# Substitutions in a nanobody against ThiS

The target is the thiamine biosynthesis protein ThiS from an unclassified Elusimicrobiota bacterium.

Target sequence: MRITIKLIGPLIYAAGFSEKEISLSGSPTAGDLLARAKVDKKRPVIITRNGRAVTAADALRDGDRVVIAPIYSGG

Starting nanobody, numbered sequentially along the chain: QVQLQESGGGLVQAGDSLRLSCAASGRNFRLPYMGWFRQAPGKEREFVAGIFWNDGRTHYADFVKGRFTISRDNVKNTVYLQMNSLKPEDTAVYYCAAFTVDLDDPLYDIKHYWGQGTQVTVSS

This is the structural model for those sequences.
């Protein structure tokens, strides 16, 4: 399964990339992408899948475009 | 592209309540999240409360301590902030924030929109 992940704002610096396509096997969730992008588990973020808000538990599908944005920069 | 209309601010006394409202309007957008921030004179803008549109999950800044409640009307794209037991330190301009996705954008970028702010003043 191929997933495009895009990071917004300060998330880019923590991860070392702004956008990339990754290959995943099994039954990946949006939360697996948070771990791959090294997003701090305590940091509140918005996750969208093809423009629709999702939670970390929501399943991904082949070709999905996932965007992750921080809710606020401080903290 | 997206407009935010805030209302409900005003001058009240300590211990009083206020209810803020913010409606998001525009064309061809999804609304993953709305929230409230505030800024007192000489201070940085700080997070107050937020709500995720997919499931209505809420979260609050620590200073809220159960005094404020965020809620929504997901049909009207409107968020509310019920502020109870107001204190002088709650005096600030309160800003509605919306995180949106333009349905015409094939990249699904998340855009940030701010309202113009509504003044809340709490006198002792």

All structures and binding changes here are computational predictions, not measurements.

## Pro32Leu/Tyr108Leu

With Pro32Leu/Tyr108Leu, the binder is predicted to hold the target much more firmly. In CDR1, Pro32 rests against target Thr48, whereas leucine also reaches Ile46 and Ala53, a largely nonpolar patch suited to its hydrocarbon side chain. In CDR3, Leu108 keeps the tyrosine's contacts with target Asn50 and Gly51 but leaves Arg65, which now forms a salt bridge with binder Asp109. Either substitution could account for the gain. This mutant becomes the template.

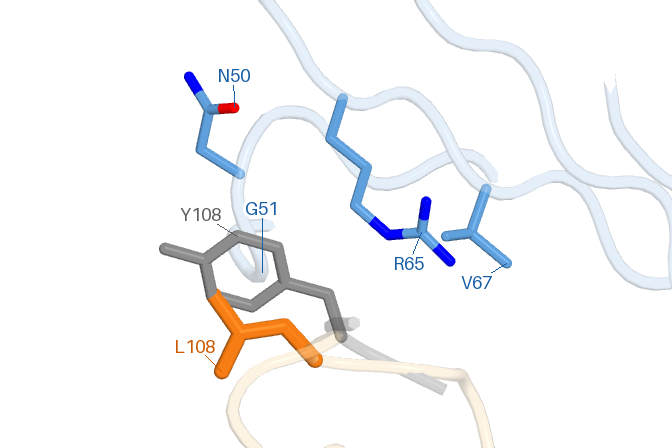
Tyr108Leu beside target Asn50, Gly51, Arg65 and Val67, with the old side chain gray, the new one orange and target residues blue. In every panel, a dashed line is a polar contact in that particular model; the text goes by what most predictions agree on, which may be fewer bonds.

## Tyr33Ser/Phe52His/Asn54Arg/Arg57His

The Tyr33Ser/Phe52His/Asn54Arg/Arg57His variant shows sharply reduced predicted binding. The CDR1 ring of Tyr33 covers target Ile46 and Ile71, but serine only grazes Ile46. In CDR2, His52 stays against target Ile71 and hydrogen-bonds to Tyr72, Arg54 trades packing for a hydrogen bond to the backbone of target Ala53, and His57 loses a faint contact with target Thr55. The new polar bonds apparently cannot replace the lost hydrophobic cover, and the template stays.

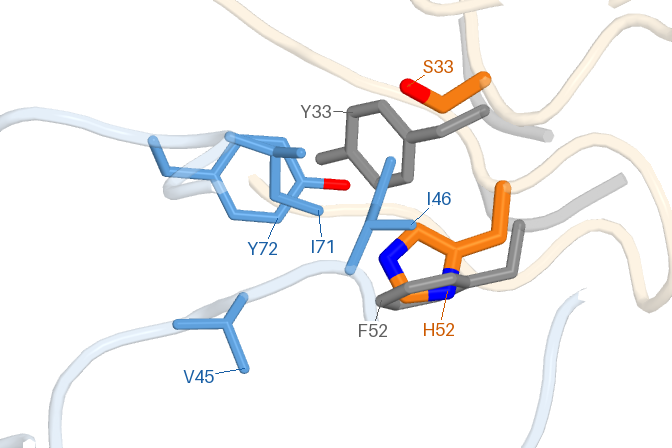
Phe52His and Tyr33Ser with target Val45, Ile46, Ile71 and Tyr72.

## Val101Ser/Ile110Met

Due to Val101Ser/Ile110Met, both in CDR3, the modelled interaction is undermined. Ser101 keeps valine's contact with target Gly51 and adds a hydrogen bond to its backbone. Ile110 sits among target Ile46, Thr48, Val67 and Ala69; methionine loses Thr48, and binder Leu32 slips off Ile46. A flexible, unbranched chain may fill this site less snugly, though the serine could also be responsible. Neither is kept.

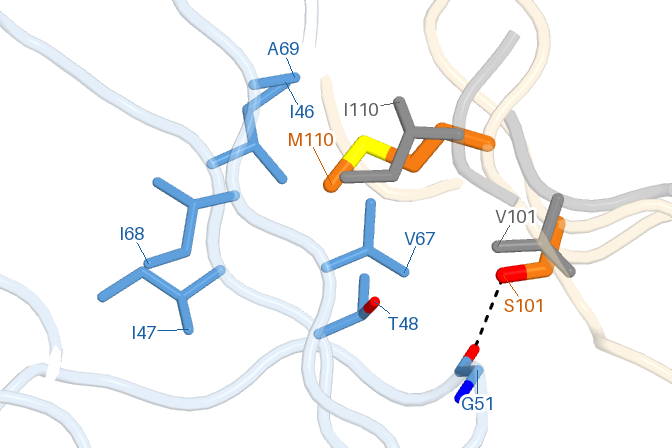
Ile110Met and Val101Ser with target Ile46, Thr48, Gly51, Val67 and Ala69.

## Tyr33Asn/Leu108Pro

In silico, Tyr33Asn/Leu108Pro should lower affinity for the target. Asn33 still meets target Ile46 but no longer reaches Ile71. Pro108 remains against target Asn50 and Gly51 and takes over the backbone hydrogen bond to Arg65 from binder Leu107. Since that is roughly an exchange, the likelier cost is the small polar residue replacing a ring at 33. The template is unchanged.

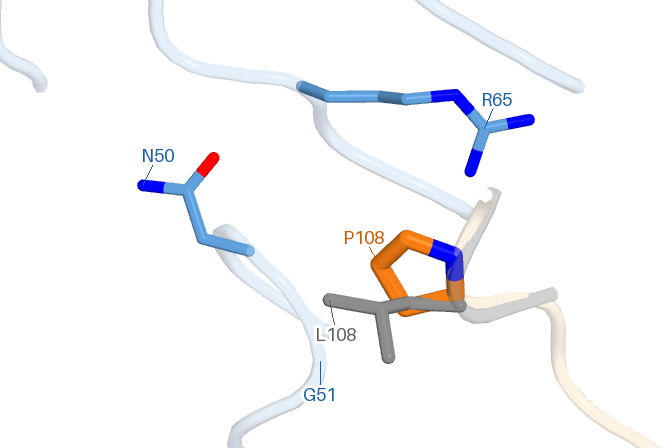
Leu108Pro next to target Asn50, Gly51 and Arg65.

## Arg30Ala/Leu32Ser/Phe99Arg/Leu107Phe

The predicted consequence of Arg30Ala/Leu32Ser/Phe99Arg/Leu107Phe is weakened binding. In CDR1, Ala30 removes a like-charge pairing with target Arg52, but also the packing there and a hydrogen bond to the Gly51 backbone. Ser32 only skims the patch leucine covered.

In CDR3, Arg99 keeps target Ile46 but swaps Ile71 for a hydrogen bond to the Pro70 backbone. Phe107 retains the backbone bond to target Arg65 without leucine's packing, and binder Asp109 loses its salt bridge to that arginine. New CDR2 contacts evidently do not offset these scattered losses, and the mutant is dropped.

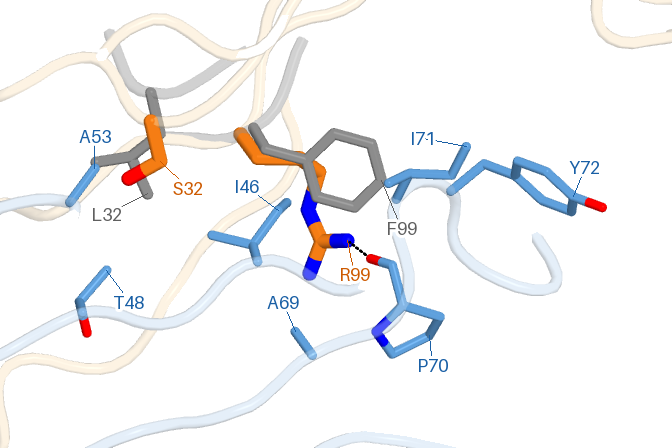
Phe99Arg and Leu32Ser with target Ile46, Thr48, Ala53, Pro70 and Ile71.

## Tyr33Phe/Phe99Tyr

According to the prediction, the Tyr33Phe/Phe99Tyr variant binds about as well as the template. Both rings still lie against target Ile46 and Ile71, although binder framework residue Phe47 loses contact with target Tyr72. The ring seems to matter more than the hydroxyl at these positions. The template is retained.

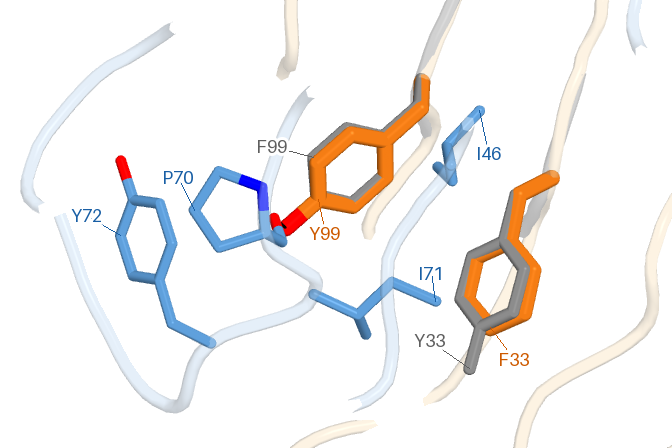
Phe99Tyr and Tyr33Phe with target Ile46, Pro70, Ile71 and Tyr72.

## Arg30Tyr/Tyr33Ala/Phe52Met/Leu108Met

With Arg30Tyr/Tyr33Ala/Phe52Met/Leu108Met, the binder is expected to hold the target far less firmly. Tyr30 lies against target Arg52 but lacks the hydrogen bond to Gly51. Ala33 loses target Ile71 and scarcely reaches Ile46. Met52 touches both isoleucines, and Met108 preserves leucine's contacts. With the methionines maintaining their packing, suspicion falls on the CDR1 pair, especially the missing ring at 33. Nothing is carried forward.

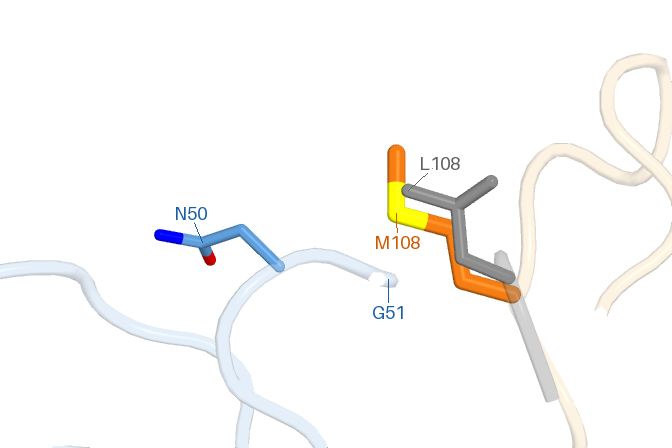
Leu108Met beside target Asn50 and Gly51.

## Arg30Gln/Asn54Phe/Val101Leu/Ile110Val

The Arg30Gln/Asn54Phe/Val101Leu/Ile110Val variant shows greatly reduced binding in the model. Gln30 gives up the hydrogen bond to target Gly51 and the contact with Arg52. Phe54 spreads from target Ala53 onto Val54 and Thr55, while Leu101 stays on Gly51. Val110, just one carbon shorter than isoleucine, keeps target Ala69 but loses Ile46, Thr48 and Val67. Underfilling this site is a plausible cost that extra CDR2 packing fails to repay. The template stands.

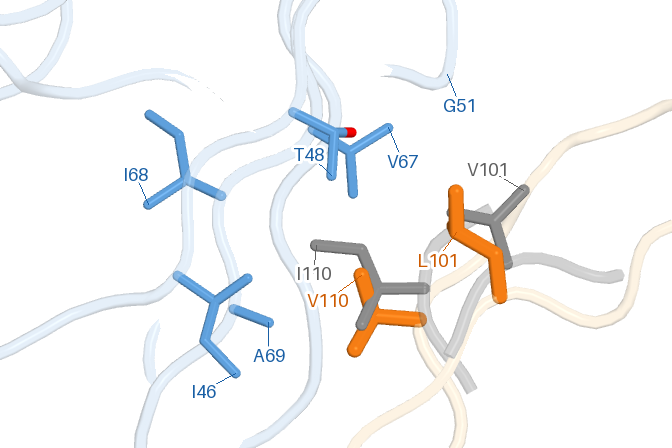
Ile110Val and Val101Leu with target Ile46, Thr48, Gly51, Val67 and Ala69.

## Leu32Thr/Leu108Tyr

Due to Leu32Thr/Leu108Tyr, the interaction is predicted to weaken. The shorter, more polar Thr32 only brushes target Ile46, Thr48 and Ala53. The restored Tyr108 again leans on target Arg65, while binder Asp109 loses its salt bridge to Arg65 and its packing against Lys6. This roughly reverses the first mutant's contact changes, again without separating the two positions. Both leucines stay.

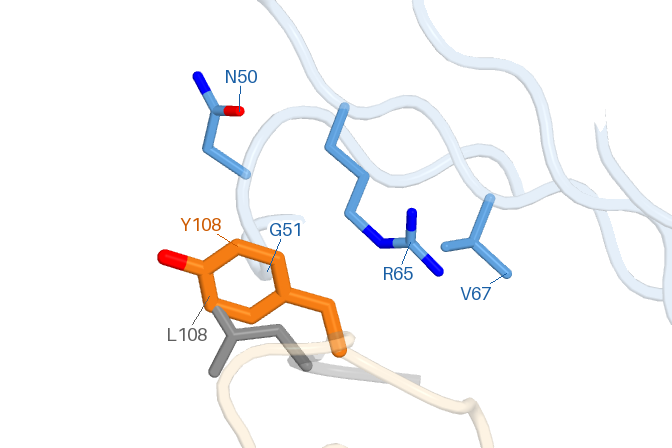
Leu108Tyr with target Asn50, Gly51, Arg65 and Val67.

## Leu32Ile/Tyr33Phe/Phe52Tyr/His112Leu

In silico, Leu32Ile/Tyr33Phe/Phe52Tyr/His112Leu should raise affinity for the target. Ile32 retains only target Thr48, and Phe33 still covers Ile46 and Ile71. Tyr52 shifts from target Ile71 to Ile46 and hydrogen-bonds to the backbone of Val45, something phenylalanine's side chain cannot do. Binder Phe99 moves from target Ile71 to Ala69, and Leu107 loses its backbone bond to Arg65. CDR3 position 112 has no lasting target contact before or after.

The new hydrogen bond may help, but these mixed changes single out no cause. This mutant becomes the template.

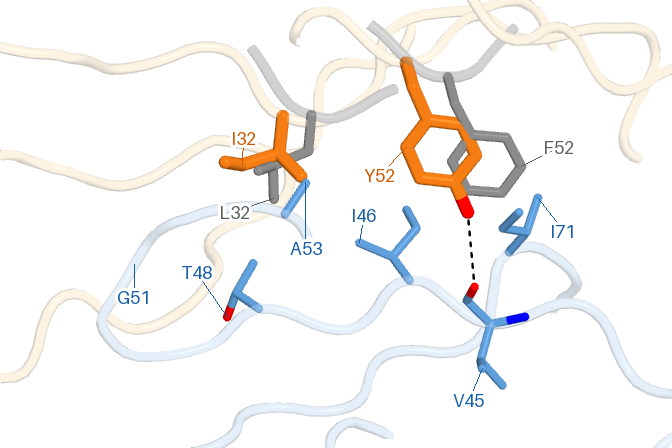
Leu32Ile and Phe52Tyr with target Val45, Ile46, Thr48, Ala53 and Ile71.

## Leu108Tyr/Ile110Tyr

The computed consequence of Leu108Tyr/Ile110Tyr is severely weakened binding. Tyr108 touches target Asn50 and Gly51, as leucine does. Tyr110 keeps target Ala69 but abandons Thr48 and Val67 for Ile8, and binder Phe99 loses Ala69. The ring is probably too bulky for isoleucine's place on the target strands. Binder Leu107 regains its backbone bond to Arg65, but the mutant is discarded.

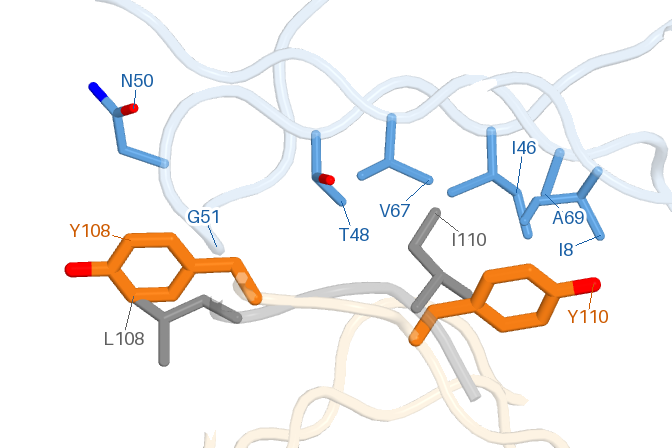
Ile110Tyr and Leu108Tyr with target Ile8, Thr48, Asn50, Gly51, Val67 and Ala69.

## Phe99Pro/Val101Leu

According to the prediction, the Phe99Pro/Val101Leu variant binds far worse than the template. Beforehand, Phe99 contacts target Ile46 and Ala69, and Val101 contacts Gly51. The mutant cannot be placed reliably on the target, so its contacts offer no explanation. Proline removes a backbone NH and restricts the chain, which could distort CDR3. The template remains.

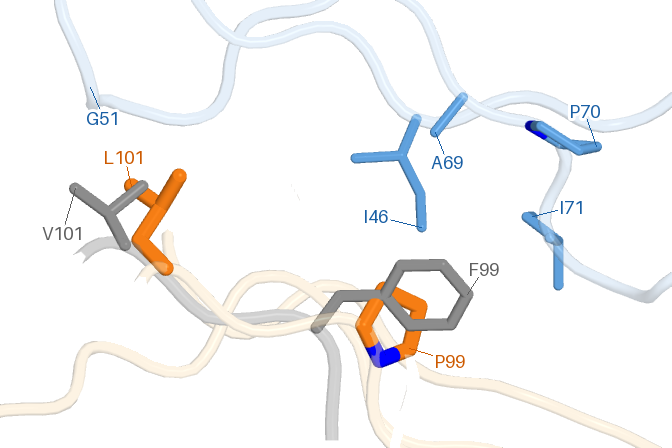
Phe99Pro and Val101Leu with target Ile46, Gly51, Ala69 and Ile71.

## Ile32Leu/Phe33Tyr/Tyr52Phe/Asn54Ser

With Ile32Leu/Phe33Tyr/Tyr52Phe/Asn54Ser, the binder is predicted to hold the target about as firmly as before. Leu32 recovers target Ile46 and Ala53, Tyr33 covers both isoleucines, and Phe52 returns to Ile71, giving up the Val45 hydrogen bond. Ser54, like asparagine, hardly meets target Ala53.

Three of the template's four latest substitutions are thus reversed at no evident cost, so the Tyr52 hydrogen bond appears dispensable. Leu112 remains, though contacts do not explain any benefit from it. The template is kept.

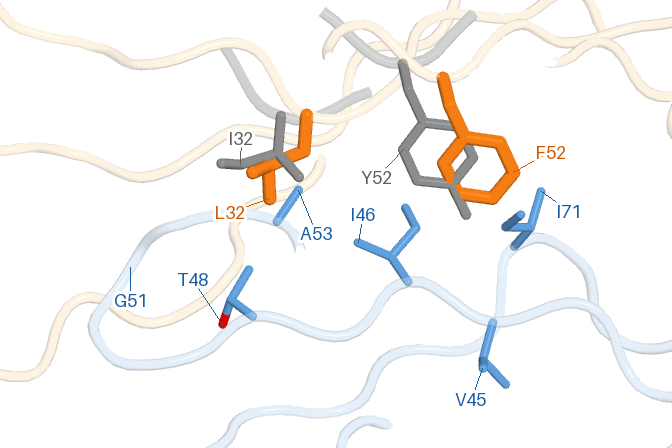
Ile32Leu and Tyr52Phe with target Val45, Ile46, Thr48, Ala53 and Ile71.

## Phe99Arg/Leu107Val

The Phe99Arg/Leu107Val variant shows essentially unchanged predicted binding. Arg99 loses target Ala69 but stays against Ile46 and hydrogen-bonds to the backbone of Ser73 and Gly75. Val107 still contacts target Arg65 and adds a backbone bond to it. Arginine's long hydrocarbon stem can apparently stand in for a ring here, suggesting that it was not the sole problem in the earlier mutant containing it. Neither substitution is adopted.

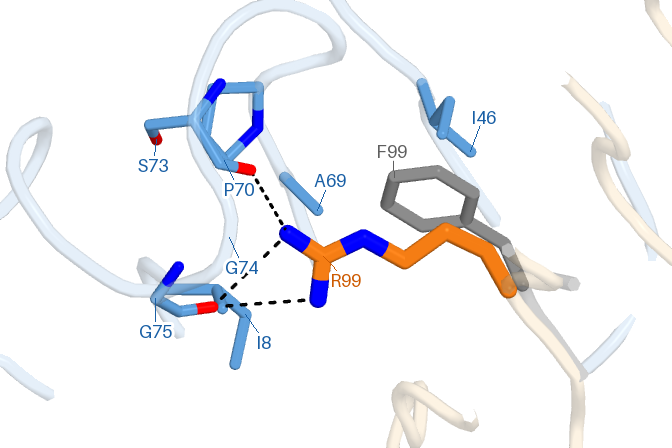
Phe99Arg with target Ile46, Ala69, Ser73 and Gly75.

## Ile32Val/Phe33Gly/Phe99Ala/Leu107Arg

Due to Ile32Val/Phe33Gly/Phe99Ala/Leu107Arg, the computed interaction is undermined. Val32 touches target Ile46 and Ala53 as well as Thr48, but Gly33 and Ala99 make only glancing contact with Ile46, where two rings had been. Arg107 forms a salt bridge with target Glu19 and a backbone bond to Arg65, yet brings positive charge close to Lys6 and Arg65. Lost hydrophobic cover and repulsion may both contribute. The template is unchanged.

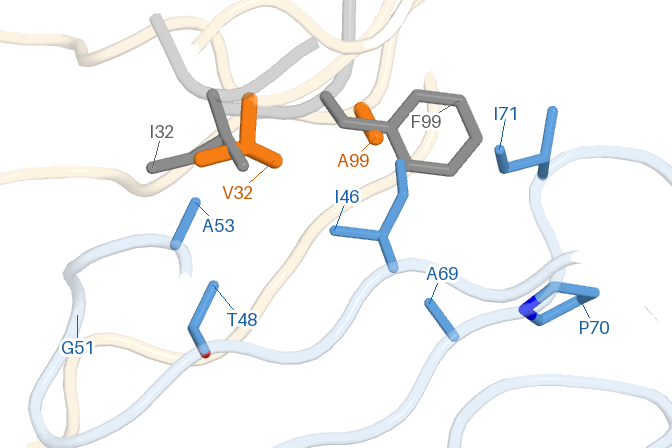
Ile32Val and Phe99Ala with target Ile46, Thr48, Ala53, Ala69 and Ile71.

## Val101Ile/Ile110Phe

In silico, Val101Ile/Ile110Phe should lower affinity substantially. Ile101 keeps valine's contact with target Gly51. Phe110 retains target Val67 and Ala69 but trades Thr48 for Ile8, and binder Phe99 again loses Ala69. The resemblance to Tyr110 suggests that a ring fits poorly here, with or without a hydroxyl. The mutant is not kept.

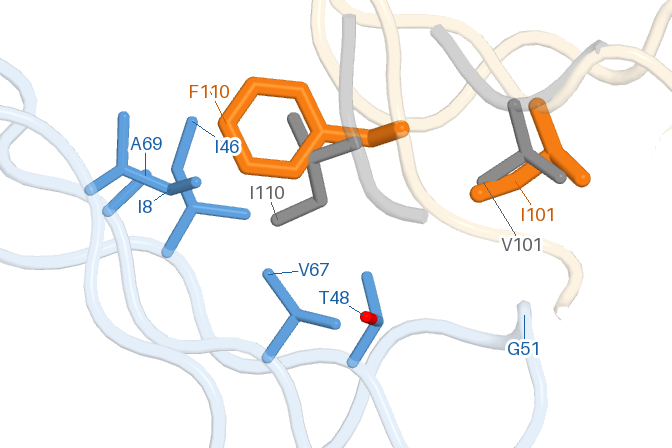
Ile110Phe and Val101Ile with target Ile8, Thr48, Gly51, Val67 and Ala69.

## The final design and what ThiS wants

The best design is the Leu32Ile/Tyr33Phe/Phe52Tyr/His112Leu template, which differs from the start by Pro32Ile/Tyr33Phe/Phe52Tyr/Tyr108Leu/His112Leu. Its interface is modelled confidently, and it is predicted to bind far better than the starting nanobody.

Final sequence: QVQLQESGGGLVQAGDSLRLSCAASGRNFRLIFMGWFRQAPGKEREFVAGIYWNDGRTHYADFVKGRFTISRDNVKNTVYLQMNSLKPEDTAVYYCAAFTVDLDDPLLDIKLYWGQGTQVTVSS

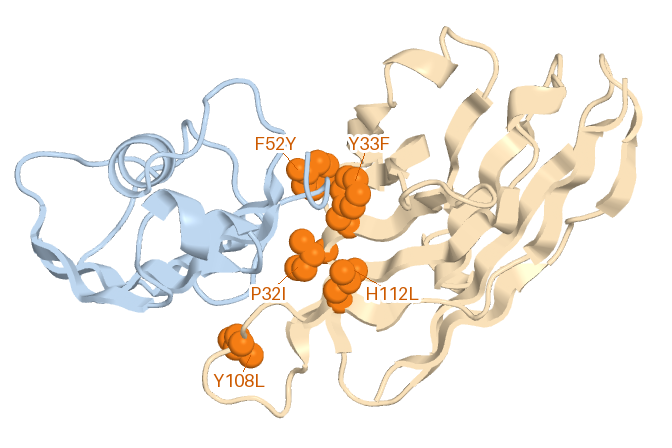
The whole final complex, with the target pale blue, the binder pale orange and side chains that differ from the start as orange spheres.

The predictions favor hydrophobic cover over target Ile46, Thr48, Val67, Ala69 and Ile71. On the binder, that means leucine or isoleucine at 32, phenylalanine or tyrosine at 33 and 52, and isoleucine at 110. Position 99 favors a large side chain that reaches target Ile46, whether aromatic or arginine.

Around this core, the favored designs keep binder Arg30 hydrogen-bonded to target Gly51, Val101 against the same glycine, Leu108 against Asn50 and Gly51, and Asp109 paired with Lys6 and Arg65.

The predictions disfavor small or polar replacements at binder positions 32 and 33, proline or alanine at 99, and every replacement tried for Ile110, whose contact with target Thr48 is lost each time. Because substitutions always came in groups, these preferences are inferences from patterns across mutants. Overall, added hydrogen bonds seldom make up for lost nonpolar packing in these models.